Interviewer: What is the target?

Designer: A DUF5615 domain-containing protein from an Actinomycetes bacterium, possibly just one domain of it.

Interviewer: The target sequence is: MIRLLLDEMLSGTIARQLRERGHDVRSIVESAGQAGCSDAEVLELATREERIVVTLNVADFVSLDRDWAAQGRMHNGIILVSSRRFPQNASFIGGLVTALDAAAASGALPGPGTTRFL

The starting nanobody is: QVQLQESGGGLVQAGGSLRLSCTASGRTSIIFMIGWFRQAPGKEREFVATVIWSTDITDYADSVKGRFTISRDNAKNTVYLQMNSLKPEDTAVYYCAAERRNGDENDEDSYYWGQGTQVTVSS

Predicted complex (target, then binder):
């Protein structure tokens, strides 16, 4: 239903479980296997593939969003995952999968060029 | 390096409204996001709402979505929390908190806290 790219800080298990729920989800750690892929490269890849970025790196992606807007560039959306609302504990993977699936079902997703918290 | 001053707390009846203010001073250029937490007696401090300082991007705890609205006036270095449809369970000390740009959430120097303002919602 939705097309996502999970950045390198998010487990490939999240991507797999979302795919099991019928979503088109890729993760940086699954497809590239590359440590050191920059946040800018992730956003460019996601935009090229028409995917919404899902990221824990809130500050860097807010800066990228602002830079792209200033340059007249448009990404396909950014979902920010707050560690305050999604603590990285034993429930993190399950909680994030549930929240992203619910956002897809309710249409609570960022549109092109839009950034929002999950 | 950043000082936060809350105001606007008080006593209100259930169903009522209250607006909290938090004014930042000092090195405000280092603030990335600023928001509100609350702590009821005997409970852990919990997230309420936040706004990214340079944008209109906001986040809310599920328990307050649709009832509370955070906004900012950067000319006054102030954020507001408009609290509507208040319930007795909203009773708590409300703290303004600022997260420093490029701070680590696990680094205590990344956070600045106000002294808190009491909100009491009577049934």
């Amino acid at each position: 239903m939705i097309r996502l790219l999970l950045d390198e800080m998010l487990s490939g298990t999240i991507a797999r479980q979302l795919r099991e729920r019928g979503h088109d989800v890729r993760s940086i750690v699954e497809s590239a296997g590359q440590a050191g892929c920059s946040d800018a490269e992730v956003l460019e890849l996601a935009t090229r593939e028409e995917r919404i970025v899902v990221t824990l790196n809130v500050a860097d992606f807010v800066s990228l969003d602002r830079d792209w807007a200033a340059q007249g560039r448009m990404h396909n959306g950014i979902i920010l995952v707050s560690s305050r609302r999604f603590p990285q504990n034993a429930s993190f993977i399950g909680g994030l999968v549930t929240a992203l699936d619910a956002a897809a079902a309710s249409g609570a997703l960022p549109g092109p060029g839009t950034t929002r918290f999950l | 390096q950043v000082q936060l001053q809350e105001s606007g707390g008080g006593l209100v009846q259930a169903g009522g409204s209250l607006r909290l203010s938090c004014t930042a001073s000092g090195r405000t250029s280092i603030i990335f996001m600023i928001g509100w937490f609350r702590q009821a007696p005997g409970k852990e401090r919990e997230f309420v709402a936040t706004v990214i300082w340079s944008t209109d991007i906001t986040d809310y705890a599920d328990s307050v979505k649709g009832r509370f609205t955070i906004s900012r006036d950067n000319a006054k270095n102030t954020v507001y929390l408009q609290m509507n449809s208040l319930k007795p369970e909203d009773t708590a000390v409300y703290y303004c908190a600022a997260e420093r740009r490029n701070g680590d959430e696990n680094d205590e120097d990344s956070y600045y806290w106000g002294q808190g303002t009491q909100v009491t919602v009577s049934s």

Where is the site?

Designer: It spans a helical stretch around the target's Val58, Val62 and Arg66, a loop bearing Ser83, Arg84 and Arg85, and a strand with Thr115 and Phe117. Numbering is sequential along each chain, without an antibody scheme. Every structure and binding outcome here is computed, not measured.

Interviewer: The binder's Phe32, in CDR1, rests against the target's Val58 and Ala59. Does F32A leave affinity intact?

Designer: No, predicted affinity drops sharply, and no reliable pose emerges. Alanine probably covers too little of this hydrophobic patch.

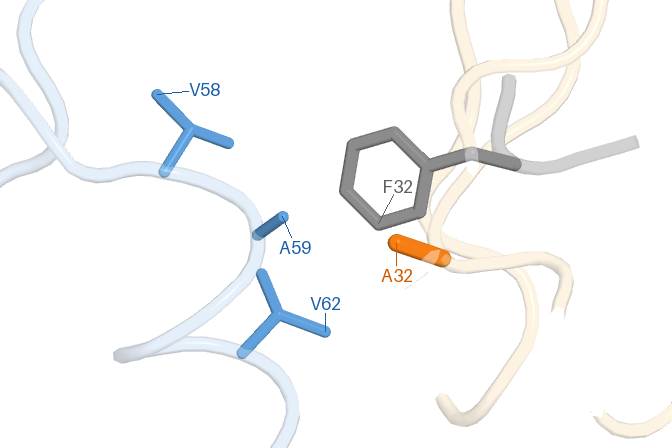
F32A near the target's Val58, Ala59 and Val62, with old side chains gray, new ones orange and target residues blue. The close-ups each come from a single predicted structure, whose polar contacts are dashed; the text counts only contacts that most of the models share.

Interviewer: With F32I at that same contact, does binding go down?

Designer: Yes, predicted binding falls. Isoleucine reaches Ala59 but not Val58, apparently covering less than the ring does.

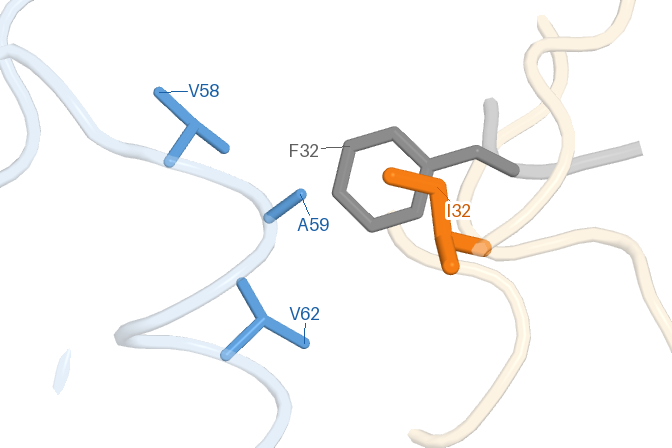
F32I beside the target's Val58, Ala59 and Val62.

Interviewer: In CDR2, Ile57 lies against the target's Thr115 and Phe117, while Thr58 grazes Phe117. In CDR3, Glu99 forms a salt bridge with the target's Arg84. Would I57N+T58L+E99Q strengthen the grip?

Designer: No, the modelled grip is far weaker, with no dependable pose. Lost hydrophobic packing or lost charge could be responsible, but the replacements aren't separated.

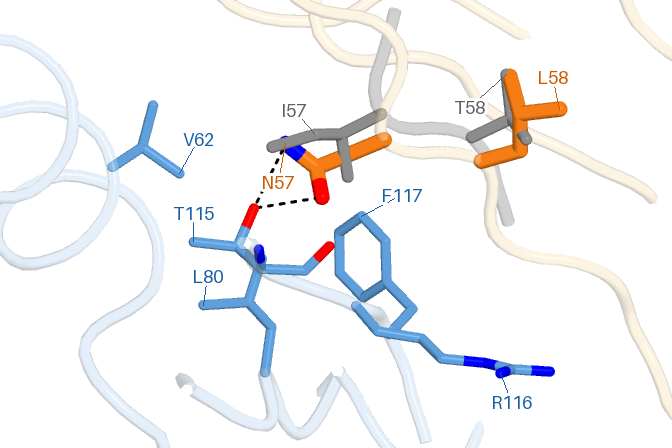
I57N and T58L near the target's Thr115 and Phe117.

Interviewer: The binder's Asp59 pairs with the target's Arg85 and touches Phe117; its Arg101 brushes the target's Ser63. Combining these with position 57, does I57L+D59N+R101T improve on the current lead?

Designer: No, predicted binding declines steeply, and the pose is uncertain. Neutralizing Arg85's partner is one plausible cause.

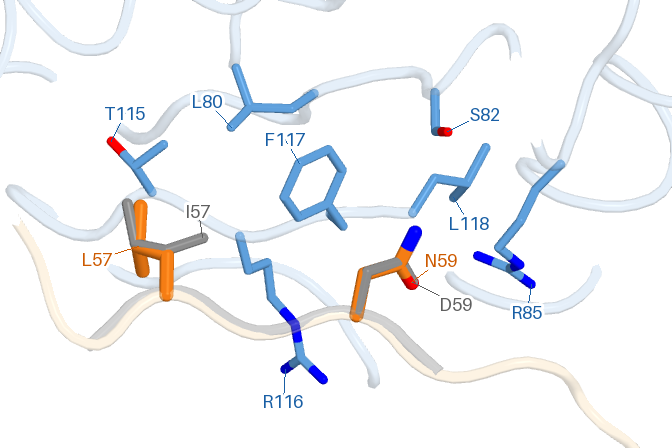
I57L and D59N, laid onto the earlier pose, near the target's Arg85 and Phe117.

Interviewer: The binder's Ile52 contacts the target's Val62 and Phe117, and its Tyr111 skims Arg84. Changing Asp59 too, does I52Y+D59E+Y111H preserve affinity?

Designer: No, computed affinity plunges, without a trustworthy pose. The larger side chains at 52 and 59 may crowd the interface, though any of the three could matter.

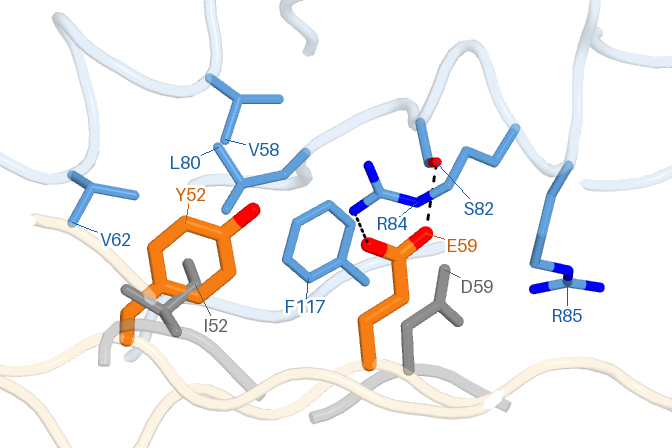
I52Y and D59E near the target's Val62, Arg85 and Phe117.

Interviewer: Does I57L alone, at the Thr115 and Phe117 contact, reduce binding?

Designer: Yes, predicted binding goes down. Leucine touches the same residues, so the contacts don't explain it; isoleucine's branch near the backbone may fit better.

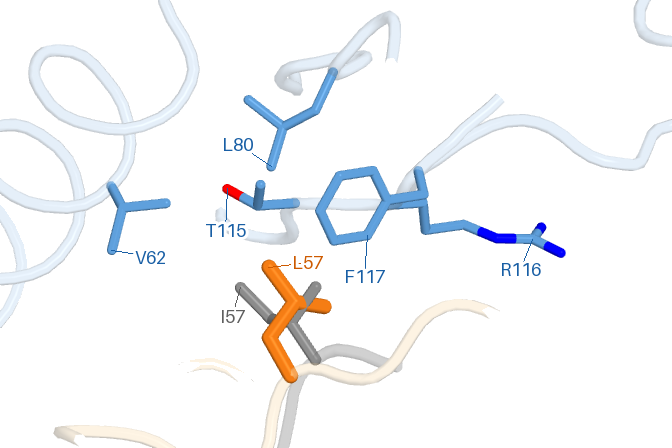
I57L beside the target's Thr115 and Phe117.

Interviewer: Would F32I+E99L+R101E tighten the grip? Those binder positions meet Val58 and Ala59, Arg84, and Ser63, respectively.

Designer: Yes, modelled binding strengthens, and this mutant becomes the current lead. Ile32 contacts Ala59 and Val62, Leu99 gives up the salt bridge and grazes Ala59, and Glu101 pairs with the target's Arg66. The binder also gains contacts from Met33 to Val58, Thr50 to Phe117, and Asn106 to Ser83. Reversing the charge near Arg66 plausibly helps. Since F32I alone is unfavorable, the gain seems to need one or both accompanying replacements.

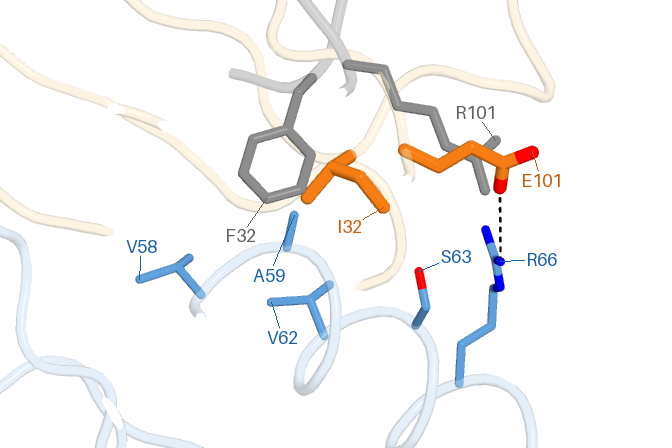
F32I and R101E near the target's Ala59, Val62 and Arg66.

Interviewer: The binder's Glu105, in CDR3, only brushes the target's Leu56, Val58, Ser83 and Arg84. Does E105D improve on the current lead?

Designer: Yes, predicted binding improves, and we carry it forward. Asp105 sits against Val58 and hydrogen-bonds to Ser83's side chain and backbone, while its own backbone bonds to Arg84. Asn106 also settles against Ser83. The shorter acid seems to fit this loop better, even though the Glu101 salt bridge disappears.

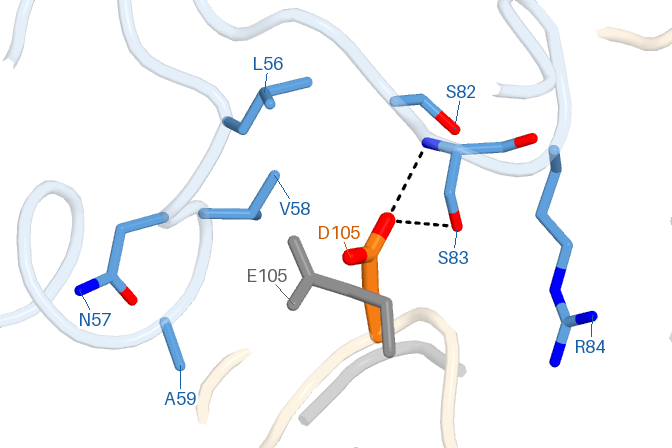
E105D beside the target's Val58, Ser83 and Arg84.

Interviewer: The binder's Tyr111 has just that light contact with Arg84. Does Y111M leave affinity intact?

Designer: No, predicted affinity drops heavily. Met111 finds no stable contact, and the binder loses its links from Asp62 to Arg85, Asp105 to Val58, and Asn106 to Ser83. The tyrosine may brace CDR3 and the surrounding interface.

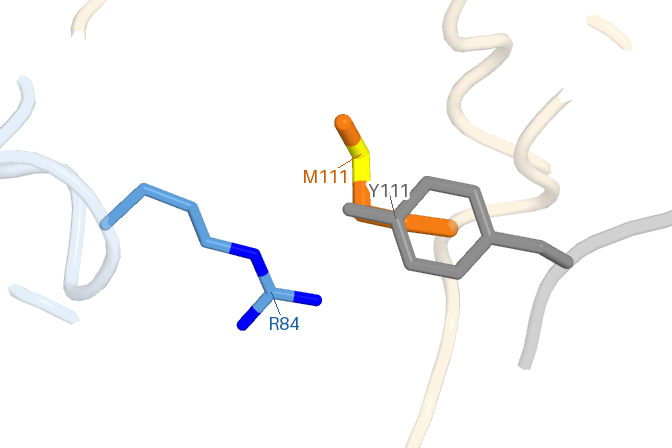
Y111M near the target's Arg84.

Interviewer: The binder's Ile32 lies against Ala59 and Val62. Does binding go down with I32V?

Designer: No, predicted binding stays level, so we keep isoleucine. Valine holds both contacts, and Leu99 moves against Ala59. The extra carbon looks dispensable here.

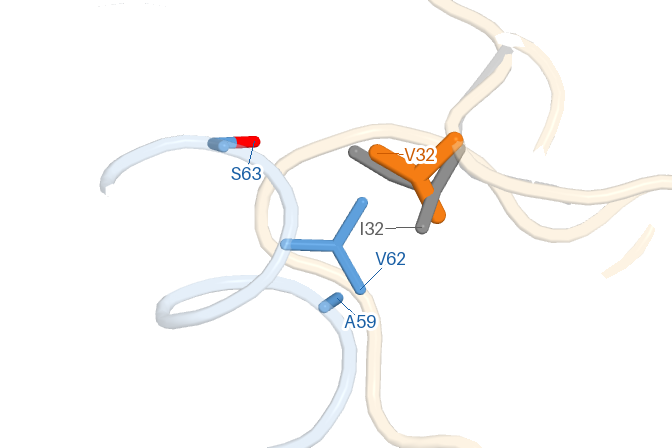
I32V beside the target's Ala59, Val62 and Ser63.

Interviewer: Would I32W, at that same contact, strengthen the grip?

Designer: No, the modelled grip weakens greatly. Trp32 meets Val58 and Ala59, and the binder's Ser54 bonds to Arg66, but Met33 and Asp105 lose Val58, and Thr50 loses Phe117. The bulky ring probably shifts the binder.

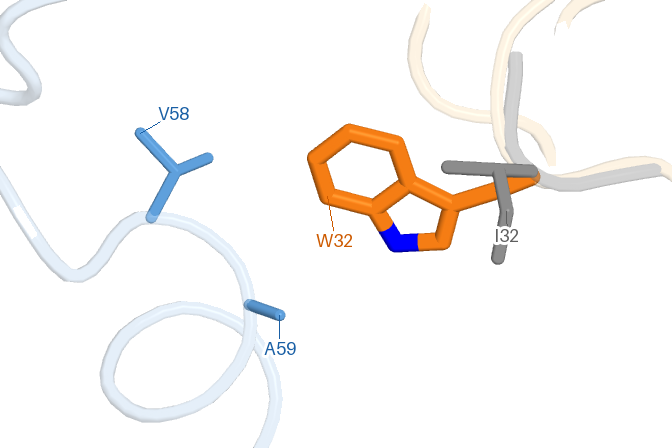
I32W near the target's Val58 and Ala59, with the old binder laid onto the new pose.

Interviewer: The binder's Met33, in CDR1, touches Val58, and Ile57 still meets Thr115 and Phe117. Does M33E+I57V beat the current lead?

Designer: Yes, predicted binding improves, making this the current lead. Glu33 forms a salt bridge with Arg84, and Val57 retains both strand contacts. Glu101 regains Arg66, while Asp105 trades Val58 for the target's Ser82. The added charge pairing is a plausible reason, though neither replacement is tested alone.

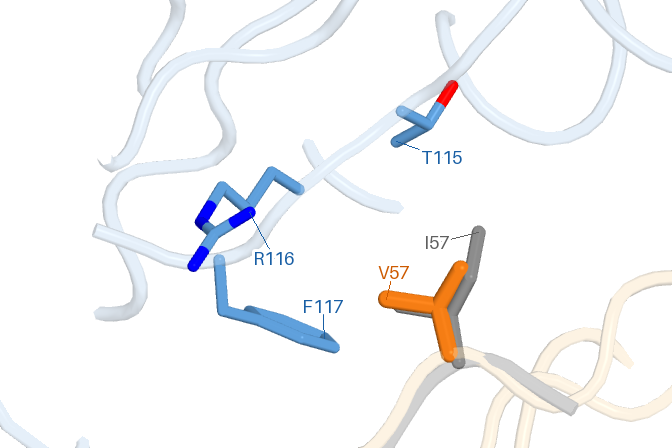
I57V beside the target's Thr115, Arg116 and Phe117.

Interviewer: The binder's Asp104, in CDR3, has no consistent target contact. Does D104N preserve affinity?

Designer: Yes, computed affinity is about the same, and we keep the current lead. Asn104 also stays clear, suggesting this charge matters little, although Asp59 packs less against Arg85 and Asn106 less against Ser83.

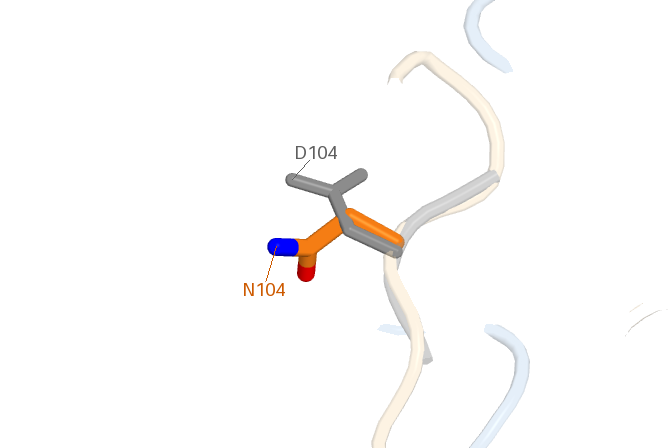
D104N, with no target residue close enough to draw.

Interviewer: The binder's Asp59 pairs with Arg85 and touches Phe117. Its Asp105 touches Ser82, bonds to Ser83 and now pairs with Arg84. Does D59I+D105N reduce binding?

Designer: Yes, predicted binding falls drastically, with no credible pose. Removing acidic partners from both arginines probably costs too much, but I can't divide the blame.

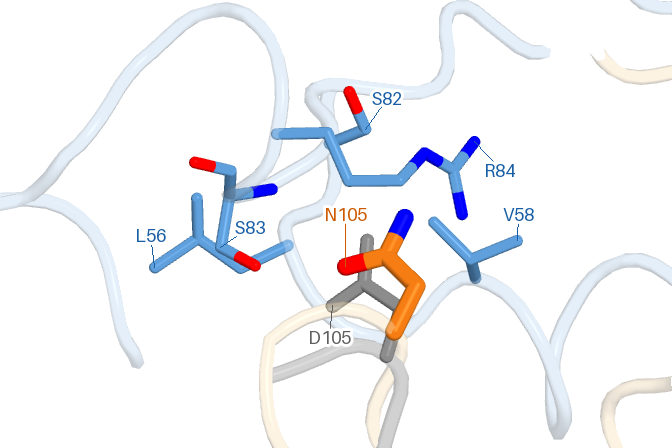
D105N, laid onto the earlier pose, near the target's Ser82, Ser83 and Arg84.

Interviewer: In CDR3, Asn102 skims the target's Ala59 and Asp60, while Asp107 makes no steady contact. Would N102G+D107N strengthen the grip?

Designer: No, modelled binding stays roughly where it is, and we adopt neither. Gly102 skims the same residues and Asn107 stays clear, so both positions look peripheral.

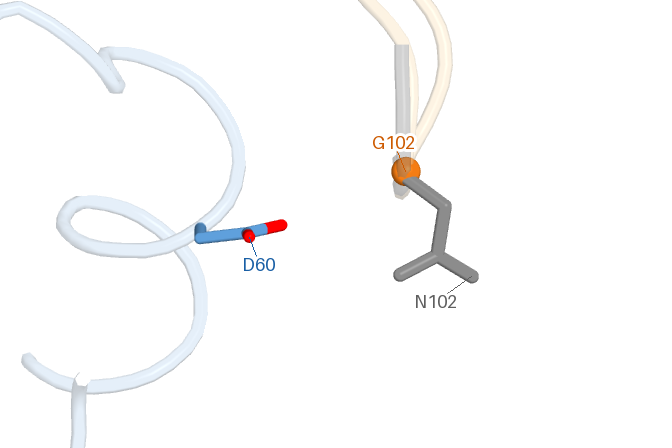
N102G near the target's Asp60.

Interviewer: Does N102G alone, beside Ala59 and Asp60, improve on the current lead?

Designer: No, predicted binding is on a par, so the lead stands. The light contacts persist, and Ser54 now touches Arg66. The asparagine side chain apparently contributes little.

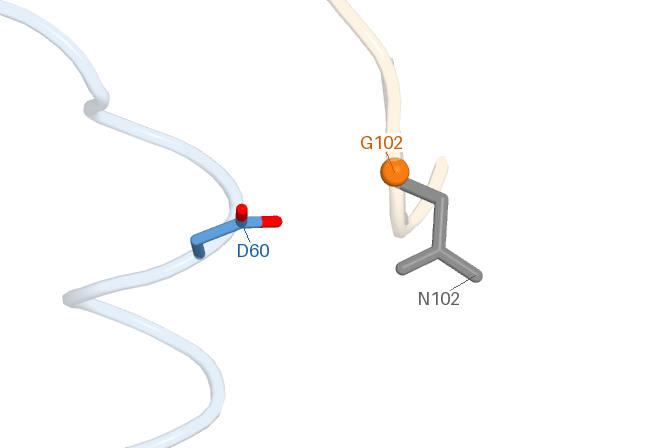
N102G alone, near the target's Asp60.

Interviewer: The binder's Ser110, also in CDR3, lacks a stable target contact. Does N102G+S110D leave affinity intact?

Designer: Yes, predicted affinity holds, without displacing the lead. Gly102 behaves as before, Asp110 finds no partner, and Asp105 loses Ser82. Extra negative charge seems to offer little unless it reaches the target.

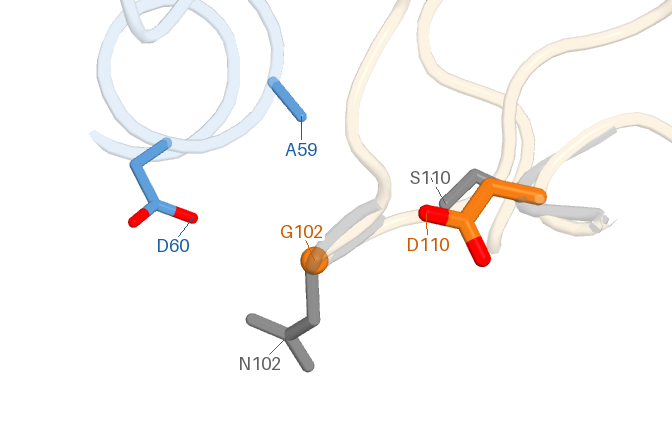
N102G and S110D, with the target's Ala59 and Asp60.

Interviewer: Which design is best overall?

Designer: The one carrying F32I+M33E+I57V+E99L+R101E+E105D. It is predicted to bind far better than the start, with a confidently modelled interface.

Its sequence is: QVQLQESGGGLVQAGGSLRLSCTASGRTSIIIEIGWFRQAPGKEREFVATVIWSTDVTDYADSVKGRFTISRDNAKNTVYLQMNSLKPEDTAVYYCAALRENGDDNDEDSYYWGQGTQVTVSS

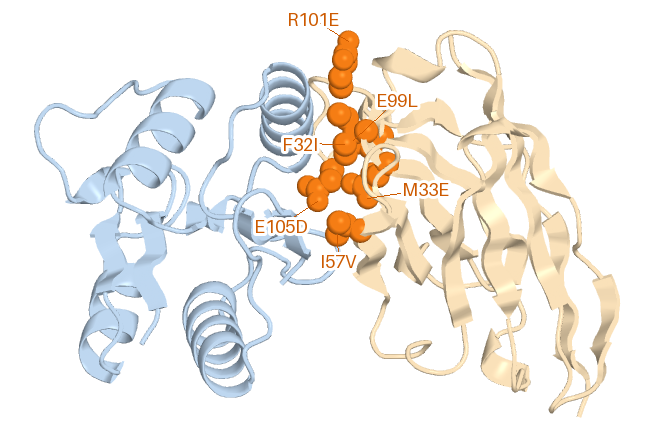
The final complex, with the target pale blue, the binder pale orange and side chains differing from the start as orange spheres.

Interviewer: What does this target want from a binder?

Designer: The predictions favor acids placed against its arginines: the binder's Glu33 and Asp105 at Arg84, Asp59 and Asp62 at Arg85, and Glu101 at Arg66. The short acid at 105 also bonds to Ser83, alongside Asn106. The framework's Phe37 and Phe47 flank Arg84, and Tyr111 hydrogen-bonds to it in the final model.

They also favor compact hydrophobic packing: isoleucine or valine at binder position 32 against Ala59 and Val62 in this final background, with Thr50, Ile52 and Val57 around Phe117. They disfavor alanine or tryptophan at 32, leucine at 57, methionine at 111, and neutralizing 59 and 105 together. Binder positions 102, 104, 107 and 110 appear tolerant of the replacements tried.